# Design review: a minibinder for a TnsA endonuclease domain protein

The target was a TnsA endonuclease N-terminal domain-containing protein from Burkholderiaceae.

Target sequence: MNNKYDAGDRVFAGQGKSHRPVRRVVRPTGAAFRGRFPSTKSDRPVSFESLLERDALLLFEFSPGVAAYREQPLFTFYRHGDRMRKYTPDFEVTFVDAGTRLIEVKPDYKLRDTEEVDRLTCLAEHFQRLGTDFQVLSETEIRRSPCLLGNLRL

Starting binder: QRRRLKELQVVAEGDEEPVFIFRRVPGGRRTKRSKEIEEELAEVFEDAFATGEKTAESVAARSEAVLDQ

All structures and binding outcomes here were predicted by computation, and none was measured.

## The binder's second strand and helix

The first candidate changed the binder's R to W at position 23 and E to T at position 38. R23 had touched target L74 and formed a salt bridge with target E92; E38 had done likewise with target F75 and K86. Computed against the parent, initially the starting binder, the pair was strongly negative for binding. No reliable pose emerged, perhaps because both salt bridges were removed.

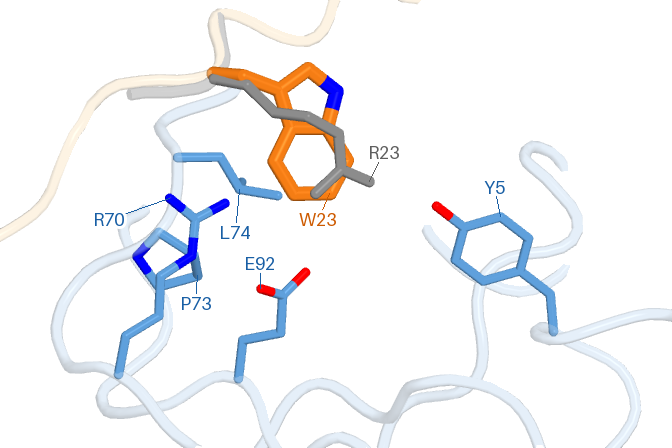
R to W at position 23 near target L74 and E92, with the old side chain gray, the new one orange and target residues blue. Dashes in these pictures mark polar contacts in a single prediction; the text follows the consensus of the predictions, so the two can differ.

Next came F to S at position 22 and F to R at position 49. F22 had rested on target F75 and F77, and F49 on target R79, D82, R83 and M84. The takeaway was that predicted binding deteriorated sharply. The binder could not be placed with confidence, plausibly because two hydrophobic contacts had turned polar.

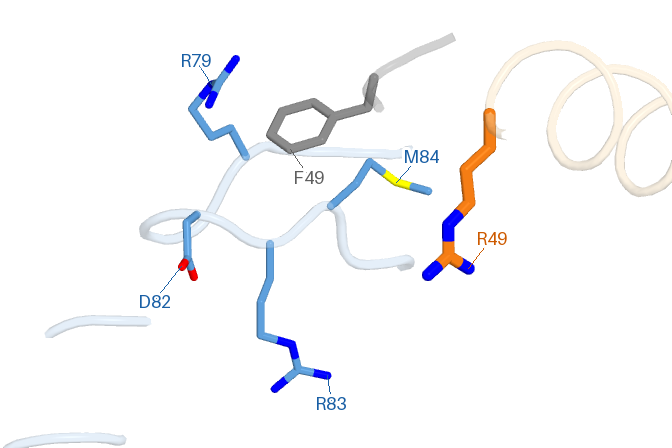
F to R at position 49, overlaid on the parent's pose, near target R79, D82, R83 and M84.

I to W at position 21 was paired with R to F at position 23. I21 had lain against target L74 and L130, while R23 had reached target E92. Introducing both was predicted to lower binding greatly. The pose was uncertain, and the large rings may have crowded the strand.

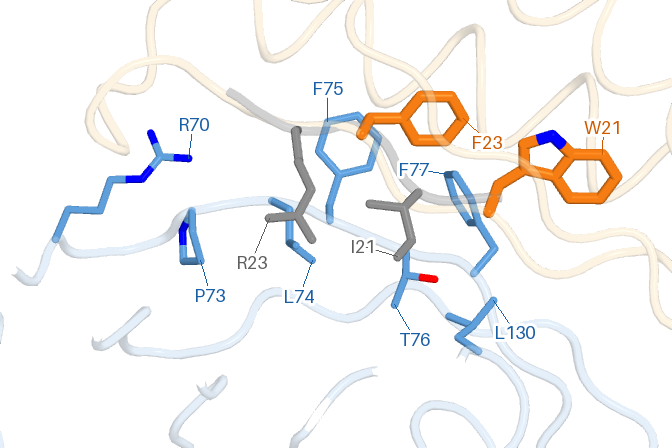
I to W at position 21 and R to F at position 23, near target L74 and L130.

Another candidate combined R to V at position 23, removing the partner of target E92, with R to K at position 24. R24 had hydrogen-bonded with target residues R70 through P73. The computed outcome was strongly negative for binding. No dependable pose resulted, though lost arginine interactions were a plausible cause.

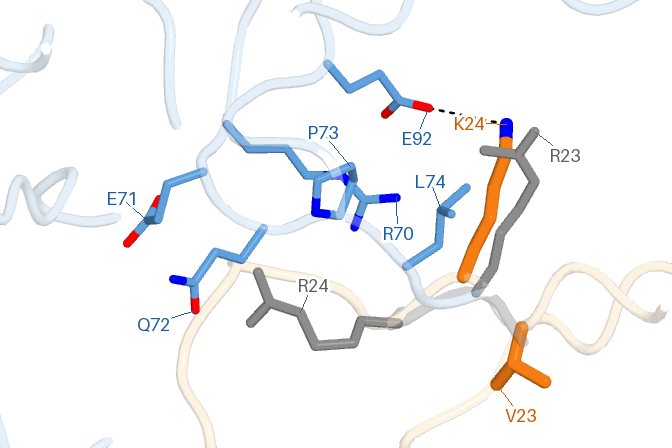
R to V at position 23 and R to K at position 24, near target R70 through L74 and E92.

## The helix and the target surface from F75 to M84

V to F at position 11 came with F to N at position 49. V11 had touched target L130, and F49 the patch around target M84. Here, predicted binding deteriorated. The pose shifted: F11 held no steady contact, while N49 met target R83 and hydrogen-bonded to the target M84 backbone. Polar contacts apparently did not repay the lost packing.

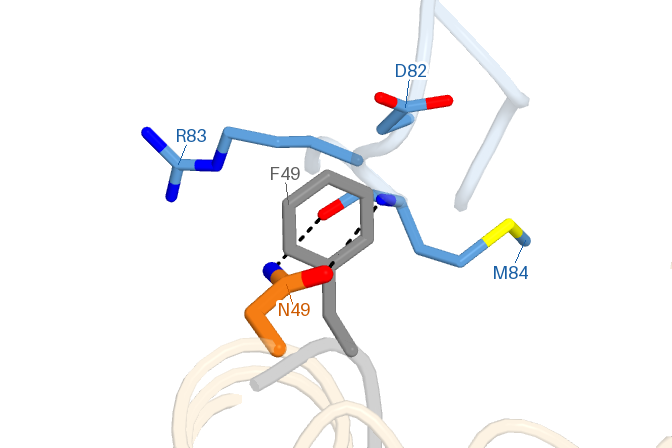
F to N at position 49 near target D82, R83 and M84, with the parent overlaid on the new pose.

L to Y at position 41 was tried with F to Y at position 49. L41 had sat against target F75 and F77, and F49 against the target M84 patch. Introducing the tyrosines was expected to lower binding. Without a trustworthy pose, contacts could not explain why.

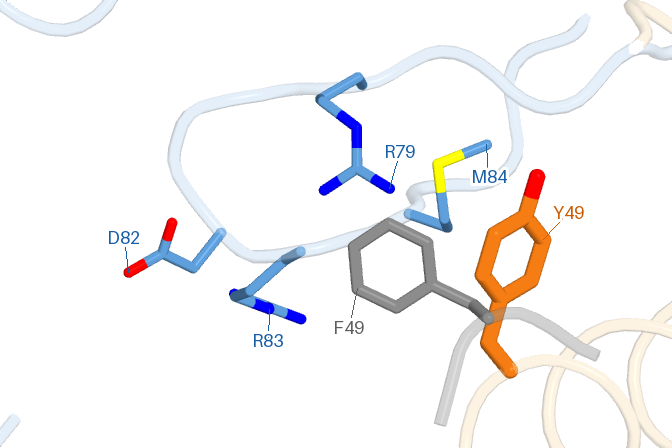
F to Y at position 49, near target R79, D82, R83 and M84.

L to Y at position 41 was then paired with E to Y at position 46, where the glutamate had only grazed target M84. The computed result was negative for binding, and the pose was unresolved. The shared Y41 may have been too bulky, but it was never tested alone.

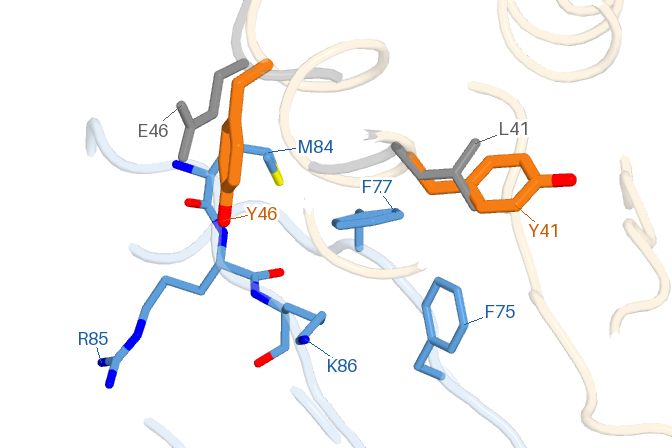
L to Y at position 41 and E to Y at position 46, overlaid on the parent's pose, near target F75, F77 and M84.

## Around target L74, F77 and L130

F to M at position 22 replaced the ring lying against target F75 and F77. The takeaway was weaker predicted binding. M22 kept the backbone hydrogen bond and packing with target F75, but both it and binder L41 lost target F77. The ring probably bridged the two phenylalanines better than a flexible chain could.

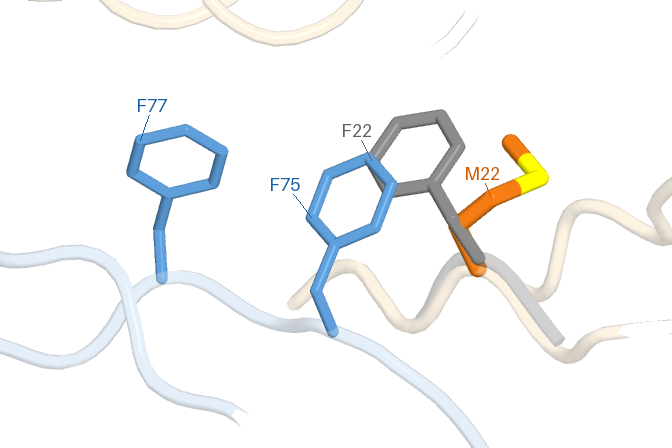
F to M at position 22, beside target F75 and F77.

I to L at position 21 came with A to Q at position 42. I21 had contacted target L74 and L130, and A42 target F77. Introducing the pair was predicted to raise binding, and this candidate became the parent. Both new residues kept those partners, while binder V19 gained target R129 and binder R24 gained target L74. A better fit seemed likely, though neither mutation could be credited alone.

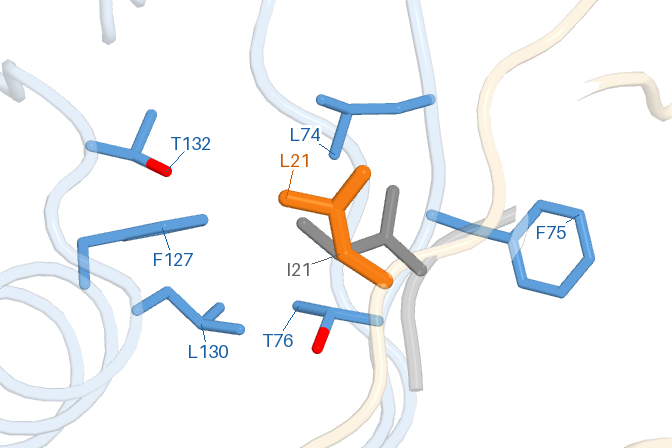
I to L at position 21, near target L74, T76 and L130.

F to G at position 45 was combined with F to Y at position 49. F45 had leaned on target F77, and F49 on target R79 and M84. Computed against the new parent, the pair was strongly negative for binding. No convincing pose formed; glycine removed a packing ring and may also have loosened the helix.

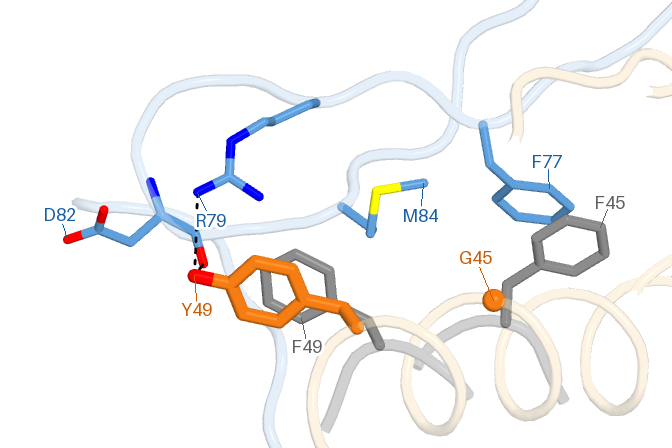
F to G at position 45 and F to Y at position 49, near target F77, R79 and M84.

V to I at position 11 accompanied R to L at position 23. V11 had touched target L130, and R23 target L74 and E92. On balance, predicted binding deteriorated. I11 made no lasting contact, and L23 kept target L74 without the salt bridge. Either loss could have outweighed removing a like charge near target R70.

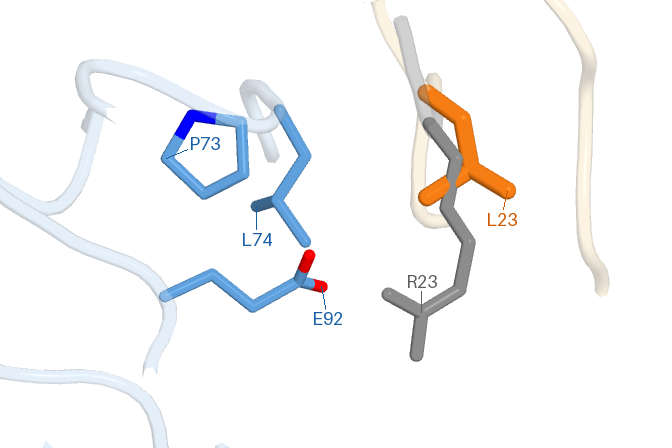
R to L at position 23, near target P73, L74 and E92.

L to P at position 21 was paired with F to K at position 49. L21 had met target L74 and L130, and F49 target R79 and M84. Introducing both was expected to lower binding greatly. Placement was unreliable; proline may have distorted the strand, and lysine may have been repelled by nearby target arginines.

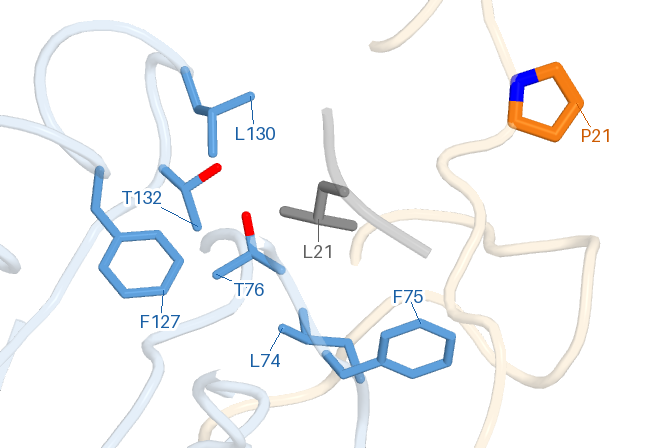
L to P at position 21, overlaid on the parent's pose, near target L74 and L130.

L to T at position 21 altered only the residue spanning target L74 and L130. The computed effect was strongly negative for binding. T21 kept target L74 and hydrogen-bonded to target T76, but no longer reached L130. This suggested that hydrophobic reach mattered more here than an added polar bond.

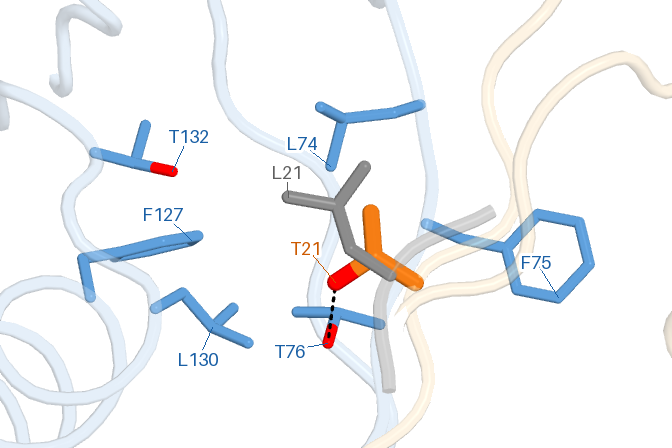
L to T at position 21, near target L74, T76 and L130.

## The flanks at target F75 and M84

K to Y at position 6 changed a first-strand residue with no consistent target contact. The takeaway was that predicted binding improved, and the candidate became the parent. Y6 settled against target F75, which binder L5 no longer touched. Aromatic packing probably outweighed that loss and the lost bonds from binder E16 and E17 to target R129.

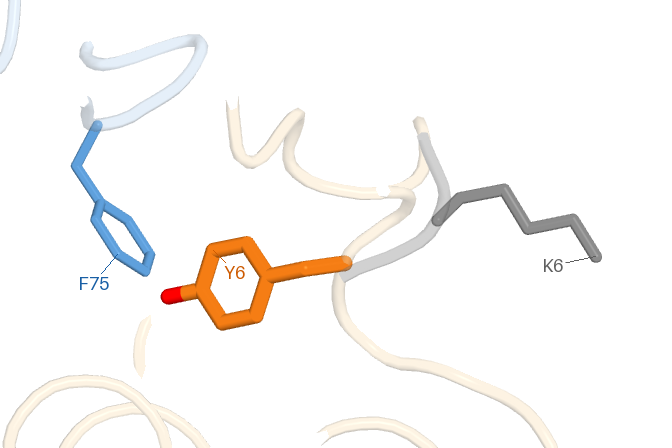
K to Y at position 6, beside target F75.

F to M at position 49 came with K to M at position 54. F49 had covered target R79, D82, R83 and M84, while K54 had no steady partner in this parent. Introducing the methionines was predicted to raise binding, and both were carried forward. M49 covered the same patch, M54 reached target M84, and binder Q42 hydrogen-bonded to that residue's backbone. Fuller burial of target M84 may have helped, but the two mutations were not separated.

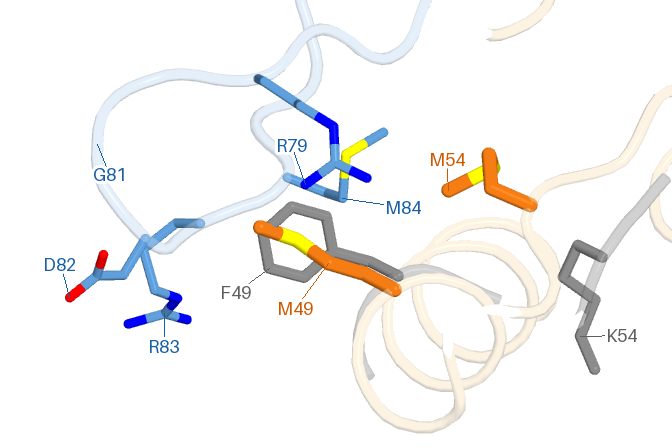
F to M at position 49 and K to M at position 54, near target R79, D82, R83 and M84.

R to S at position 29 was paired with Q to V at position 42. R29 had only brushed target R44; Q42 had touched target F77 and bonded to the target M84 backbone. The computed outcome was about flat for binding, so the parent stayed. S29 remained marginal, and V42 kept target F77 without the hydrogen bond. New contacts, including one from binder R30 to target Q72, may have compensated.

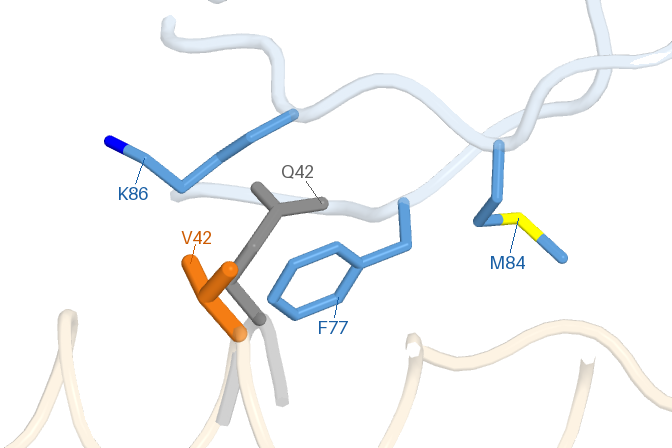
Q to V at position 42, near target F77, M84 and K86.

## The whole interface

The best design carried Y6, L21, Q42, M49 and M54. It had a confidently modelled interface and far better predicted binding than the start.

Final binder: QRRRLYELQVVAEGDEEPVFLFRRVPGGRRTKRSKEIEEELQEVFEDAMATGEMTAESVAARSEAVLDQ

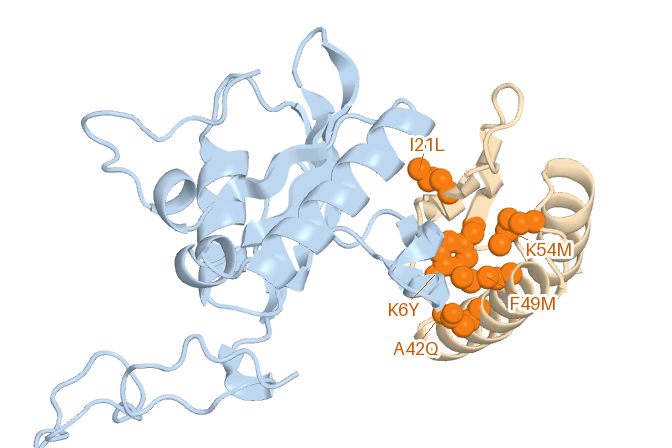
The final complex, with the target pale blue, the binder pale orange and side chains that differ from the start as orange spheres.

The predictions favored a binder strand hydrogen-bonded to the target backbone at P73 and F75. On that strand they preferred leucine at 21 for target L74 and L130, phenylalanine at 22 for target F75 and F77, and arginine at 23 for target E92. A tyrosine at binder position 6 added packing against target F75.

Support for R23 and the remaining binder positions came from paired mutations and was less certain. Those predictions favored keeping V11, R24, E38, L41 and F45, with flexible, hydrophobic methionines at 49 and 54 around target M84. Position 42 appeared to accept glutamine or valine. They disfavored candidates with threonine, proline or tryptophan at 21, no ring at 22 or 45, larger residues at 11 or 41, or polar or positively charged side chains at 49.